Designing a nanobody against ribonuclease P protein

A surface made of small side chains, exposed backbone and scattered leucines poses an awkward chemical problem. A binder must cover its nonpolar parts without leaving buried backbone groups short of hydrogen bonds, while accommodating the charges nearby. The target here was the protein component of ribonuclease P from Betaproteobacteria, and the binder was a nanobody. All structures and binding effects described were computed, and none was measured.

Target sequence: MRTVRLTKPAQFEAVLAGGRRTGSRCFLARALPNAGAGPRLGLIVGKKVAPRAVDRNRVRRLVRIVHRQLAVELDALDVVVQLRDSPRSRDNAALFKELQELLRGLLTSGGT

Starting nanobody: QVQLVETGGGLVQAGGSLRLSCVASGGTSGILTIGWFRQAPGKERDFVAGINLRVGTTYYQDSVKGRFTISRDNAKNTVYLQMNSLKPEDTAVYYCKAIYYDSSTPYPFAKVWGRGTLVTVSS

Predicted starting complex, target first:
């Protein structure tokens, strides 16, 4: 499975400015079509929302796992996932399900 | 439906240049991206360069950076691939691919390919 991380500020800026948005309780996601450069993932997991490193690392790992599992469906998309609320009240199974629904939401029609 | 036609292929000496055109028709206002791919004999179809038409962001495979340039002419619904400093390794059938929004389906990103244009680079 071929996934690539977004690492440059301009890559993030393009997705955040122009990408289609979907949200969940703890996360915001944006996706921008990249014309077939392959599935790419950027993460924004800040200390303000998750002060403990263990929580930030847990979130990063779960997002990467879900993104990899959906990479075929998310082919040709640059995706940025941002943590926007504390993950403390959610165990791994709950966050995993939330992230699956979030990323699949990028694939549905954006009519509403 | 979106349709794509590639033109501009041909035979060229190593070090030479060609410009490929991808002309889009049908429902073109919904096109989000145009990408160029190439397939050499016995190989898989590989990404070359692409453009997101809404944002203007361009993408290049490392092997073509600095030699190939993607651009567009919105009035003609055409995306160009300018190929400079061509090498025998660039010999392939070149295809354009569109990703477009199709409001008639629950999946927002429909895909279509052109028929391809042959580029042959001789040494």

Numbering runs sequentially along each chain, without an antibody numbering scheme, and mutations always refer to the binder. In the starting model, the binder's T33 (CDR1), F37 and F47 (framework), and N52, V55 and Y59 (CDR2) gathered around target residues L32 to A37. CDR3 reached the target's P33, L77 and L107 to S109. This design began as the current lead.

Trial 1, I51M+Y101F+P106E, was predicted to diminish binding. The binder's I51 (CDR2) and Y101 (CDR3) had only grazed the target, whereas P106 (CDR3) had shared a backbone hydrogen bond with target S109. Replacing a rigid proline with a charged, flexible glutamate may have loosened the loop, but the variant had no reliable placement, and the three effects could not be separated.

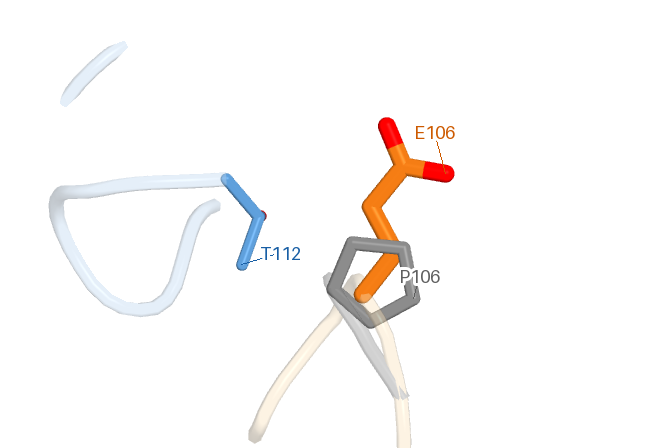
P106E is shown near target T112, with the old side chain gray, the new one orange and the target blue, as in all the close-ups. These views use one predicted model apiece and draw its polar contacts as dashes; the description keeps to bonds found in a majority of the models.

In trial 2, G50N, predicted affinity fell. This CDR2 glycine had lain at the edge of contact with target A35, and the variant could not be placed with confidence. Glycine has no side chain, so asparagine may have demanded space that was unavailable.

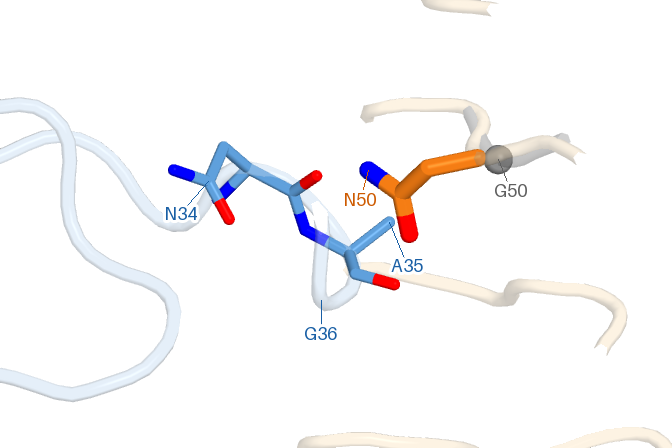
G50N is overlaid on the earlier pose beside target N34, A35 and G36.

Trial 3, T33L+Y107M, was predicted to destabilize the complex greatly. The binder's T33 had rested against target P33 and A35, and its Y107 in CDR3 against target L107. No dependable pose remained. A larger leucine could have crowded the target loop, although the lost aromatic ring might also have mattered.

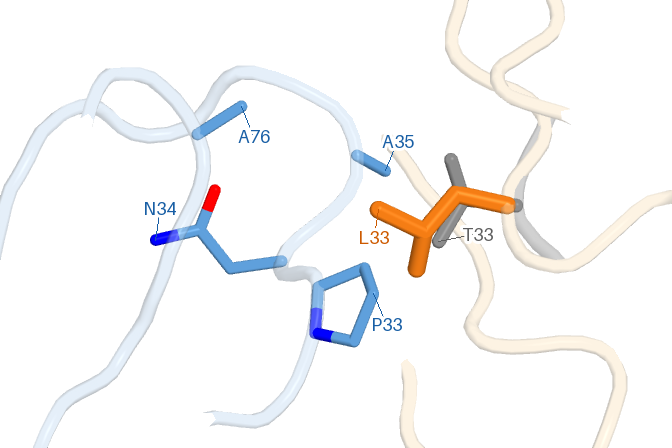
T33L is overlaid on the earlier pose near target P33, N34, A35 and A76.

With G35A+N52R in trial 4, predicted affinity fell sharply. The binder's G35 in CDR1 had just brushed target A35, while N52 had hydrogen-bonded to the backbone of target P33. The new arrangement was uncertain. Either an added methyl group or a long arginine replacing a short amide could have spoiled the fit.

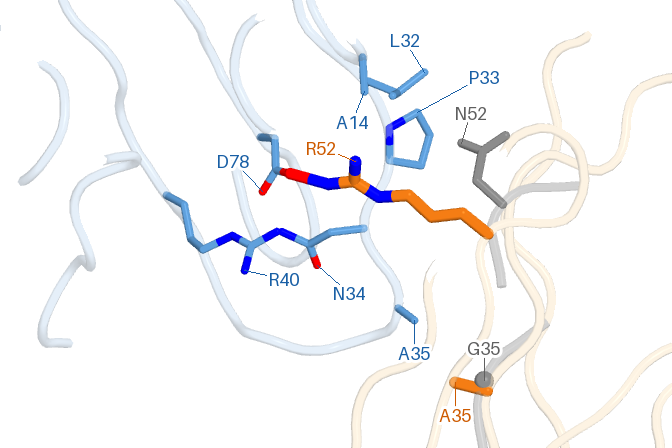
N52R and G35A appear with target residues including L32, P33, N34 and A35.

Trial 5, D102N, left predicted binding essentially unchanged, and the current lead stayed. Neither the acid nor the amide at this CDR3 position touched the target consistently. Elsewhere, binder Y59 gained contact with target A37 and binder Y107 with target R20, to no evident benefit.

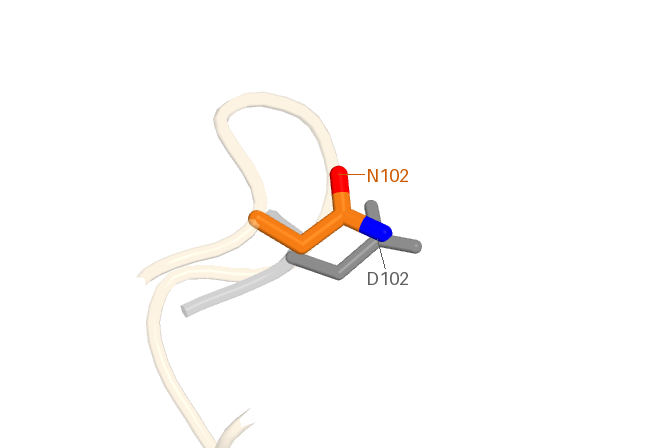
D102N is shown with no target residue close enough to draw.

Trial 6, Y59P+T105K+P108L, was predicted to diminish binding severely. Binder Y59 had leaned on target N34, while in CDR3, T105 had skimmed target S109 and P108 had covered target L107 and T108. The variant found no convincing pose. Adding one proline and removing another might have reshaped both loops, but no single mutation could be blamed.

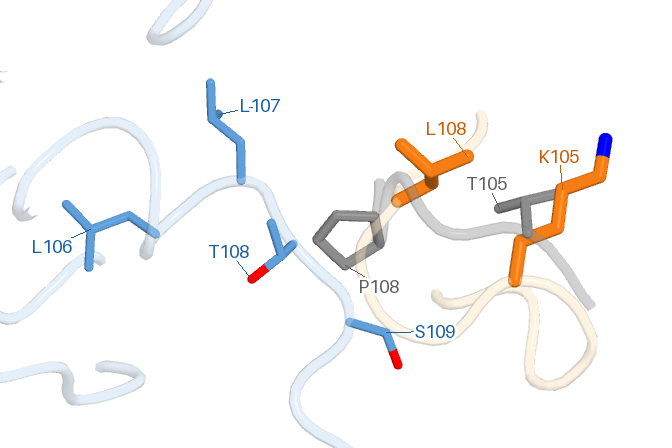
P108L and T105K are overlaid on the earlier pose beside target L106 to S109.

Trial 7, I99M, was predicted to boost binding, and this variant became the current lead. Isoleucine in CDR3 had hardly reached target A76, whereas methionine lay against target P33, which binder F109 ceased to touch. The longer, unbranched side chain probably reached the proline's nonpolar ring more easily.

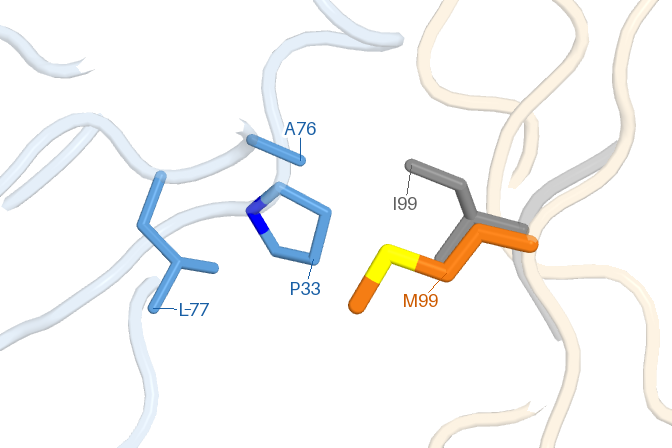
I99M is shown with target P33, A76 and L77.

In trial 8, G50L was predicted to destabilize the complex markedly. The glycine's faint contact with target A35 again gave way to an unresolved pose. Both a polar and a nonpolar replacement had now lost ground, suggesting that the difficulty was size.

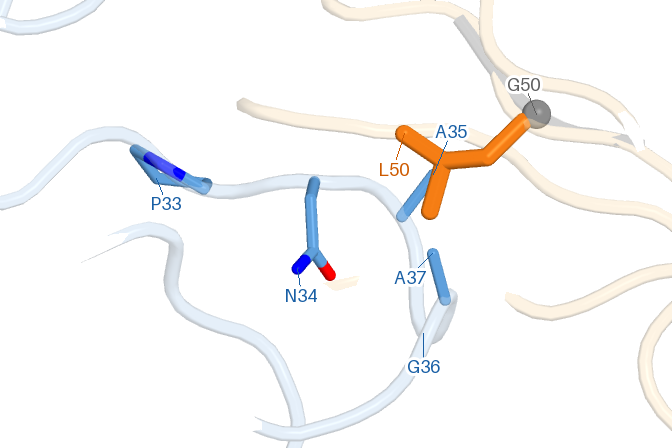
G50L is overlaid on the earlier pose alongside target P33 to A37.

Predicted affinity rose in trial 9, Y107R+F109Y, and both CDR3 mutations were carried forward. Binder R107 touched target L107 more lightly than tyrosine had, but Y109 settled against target P33, where phenylalanine had no longer held a steady contact. The backbone hydrogen bond between binder P106 and target S109 also reappeared. Covering the target proline with an aromatic ring may have helped, although neither mutation was tested alone.

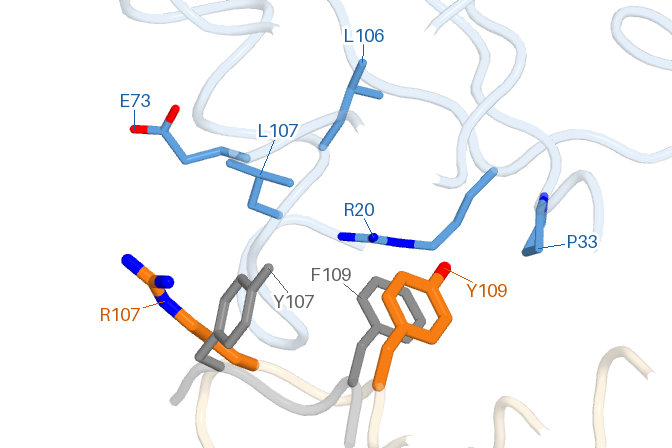
F109Y and Y107R appear with target R20, P33, E73, L106 and L107.

Trial 10, S103T, made no appreciable difference to predicted affinity and was not kept. Neither side chain at this CDR3 position engaged the target steadily. The backbone bond from binder P106 to target S109 disappeared, which suggested that it contributed little.

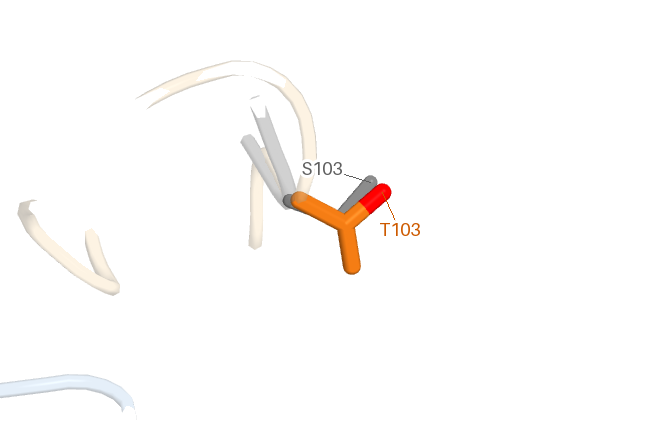
S103T is shown without any target residue in drawing range.

Trial 11, I51W+P106M+Y109S, was predicted to stabilize the complex, and all three mutations entered the current lead. The binder shifted on the target. Where P106 had bonded to the backbone of target S109, M106 nestled among target R20, A31, P33, L77 and L106 and formed a backbone hydrogen bond with that last residue. Binder W51 remained marginal to target A35, and serine at binder position 109 gave up the contact with target P33.

In the new pose, binder R54 and Y59 hydrogen-bonded to the backbones of target G18 and P33, respectively, and binder Y101 met the P33 ring. Binder Y59, M99 and P108 lost contacts with target R40, P33 and S109, respectively. A flexible methionine filling a largely nonpolar hollow was a plausible source of the gain, but its share was not isolated.

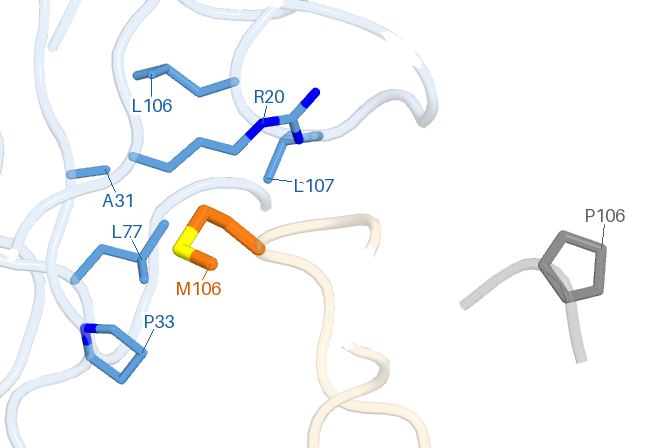
P106M is shown among target R20, A31, P33, L77, L106 and L107, with the old binder overlaid on the new pose.

Trial 12, V55K, brought a steep fall in predicted affinity. The CDR2 valine had sat against target L32, and with lysine the binder could not be positioned reliably. A long, charged side chain was probably a poor partner for that leucine.

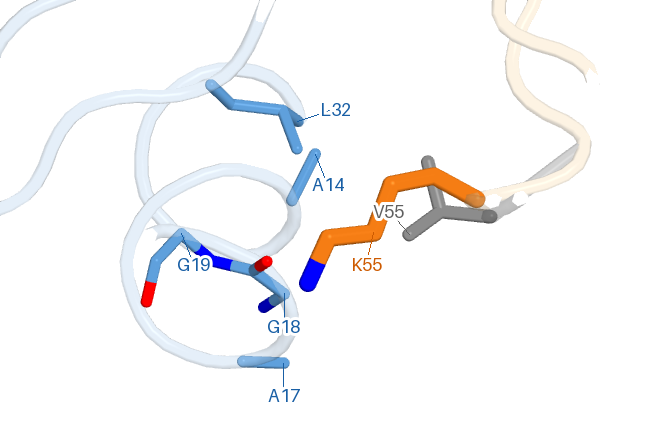
V55K is overlaid on the earlier pose near target A14, A17, G18, G19 and L32.

In trial 13, Y101I was predicted to diminish binding greatly. Tyrosine had covered target P33, whereas isoleucine made no lasting contact. Aromatic faces stack well against proline, and the shorter, branched side chain apparently could not replace that surface.

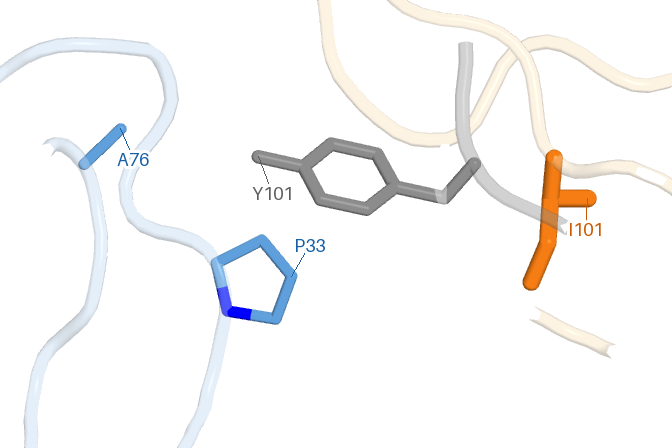
Y101I is shown with target P33 and A76.

Trial 14, N52I, was predicted to destabilize the complex severely, and it left the pose in doubt. Isoleucine's side chain could not reproduce the hydrogen bond to the backbone of target P33. Together with the earlier variant containing arginine, this pointed to a need for a short polar group.

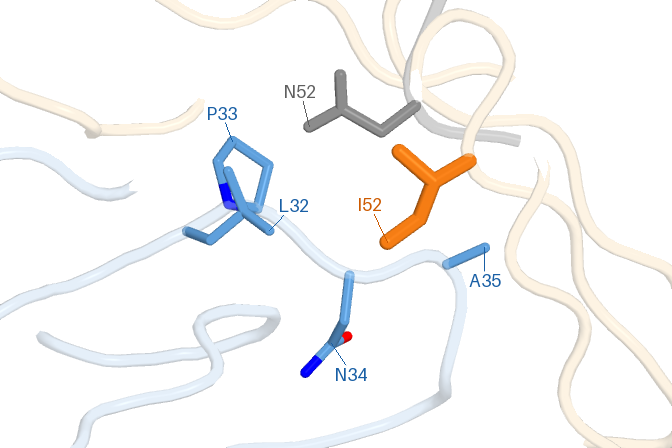
N52I appears beside target L32, P33, N34 and A35.

With S104E in trial 15, predicted binding held level, so the current lead was retained. This CDR3 position kept its backbone hydrogen bond to target R20, and its contact with target S109 became a hydrogen bond. At a presumably exposed edge, the new bond may merely have replaced one with water.

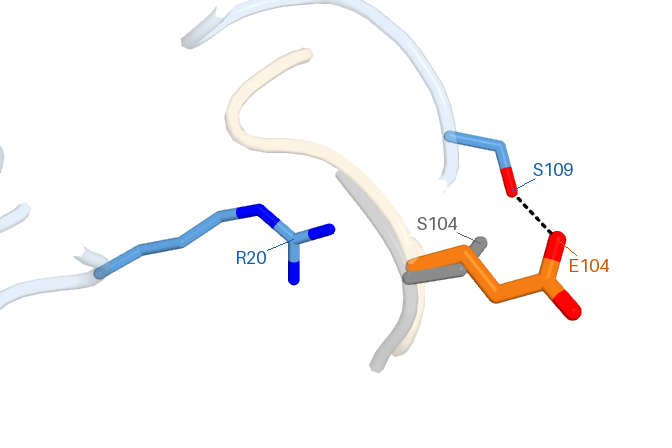
S104E is shown with target R20 and S109.

Trial 16, I34V+T105I, also left predicted affinity about the same and was not adopted. Binder position 34 in CDR1 stayed at the fringe of target A35. Position 105 exchanged a hydrogen bond to the backbone of target L107 for contact with target S109, perhaps an even trade.

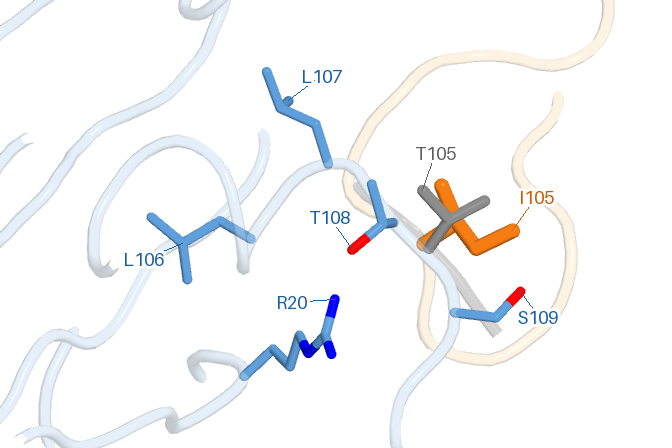
T105I is shown near target R20 and L106 to S109.

In trial 17, Y59W+S104F, predicted affinity fell a long way. Binder W59 spread across target P33, N34, A35 and R40 and hydrogen-bonded to D78, while binder T57 reached target A14. However, the tyrosine's bond to the target P33 backbone was gone, and binder F104 lost the backbone bond to target R20, only brushing that region. Either loss might have outweighed the added contact.

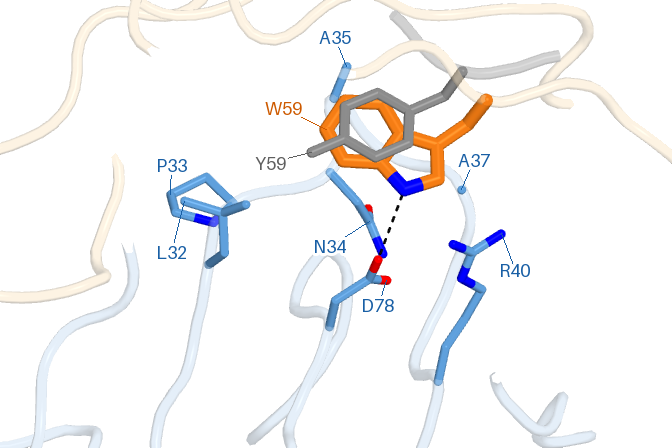
Y59W is shown with target L32 to A35, A37, R40 and D78.

The best design overall was therefore that of trial 11, carrying I51W+I99M+P106M+Y107R+F109S relative to the start. It had a confidently modelled interface and was predicted to bind far better than the starting nanobody.

Final nanobody: QVQLVETGGGLVQAGGSLRLSCVASGGTSGILTIGWFRQAPGKERDFVAGWNLRVGTTYYQDSVKGRFTISRDNAKNTVYLQMNSLKPEDTAVYYCKAMYYDSSTMRPSAKVWGRGTLVTVSS

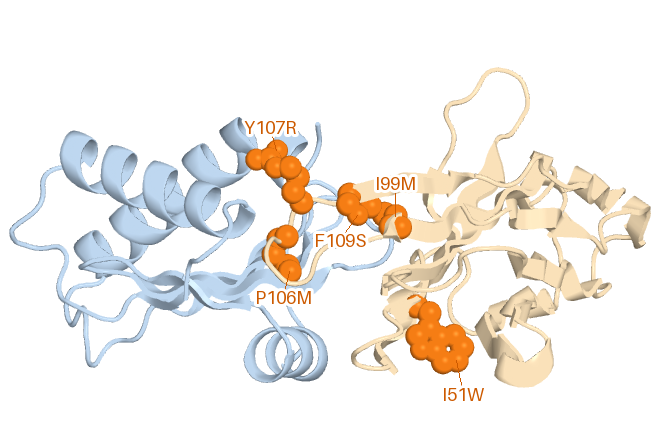
The final complex shows the target in pale blue, the binder in pale orange and the side chains that differ from the start as orange spheres.

Overall, the predictions favored a binder that surrounded target P33, with an aromatic Y101 against its ring and the polar N52 and Y59 bonded to its backbone. They favored a compact, nonpolar V55 beside target L32, and a design with methionine at 106 reaching among target A31, P33, L77 and L106. Binder T33, F37 and F47 completed the cover of the target loop, though none was varied alone.

The predictions argued against adding a side chain at binder position 50, a lysine at 55, or an isoleucine at 52 or 101. Binder positions 102 and 103 tolerated conservative changes, and 104 accepted glutamate with its backbone bond to target R20 intact. Extra contact that came at the expense of the hydrogen bonds from binder positions 59 and 104 was disfavored.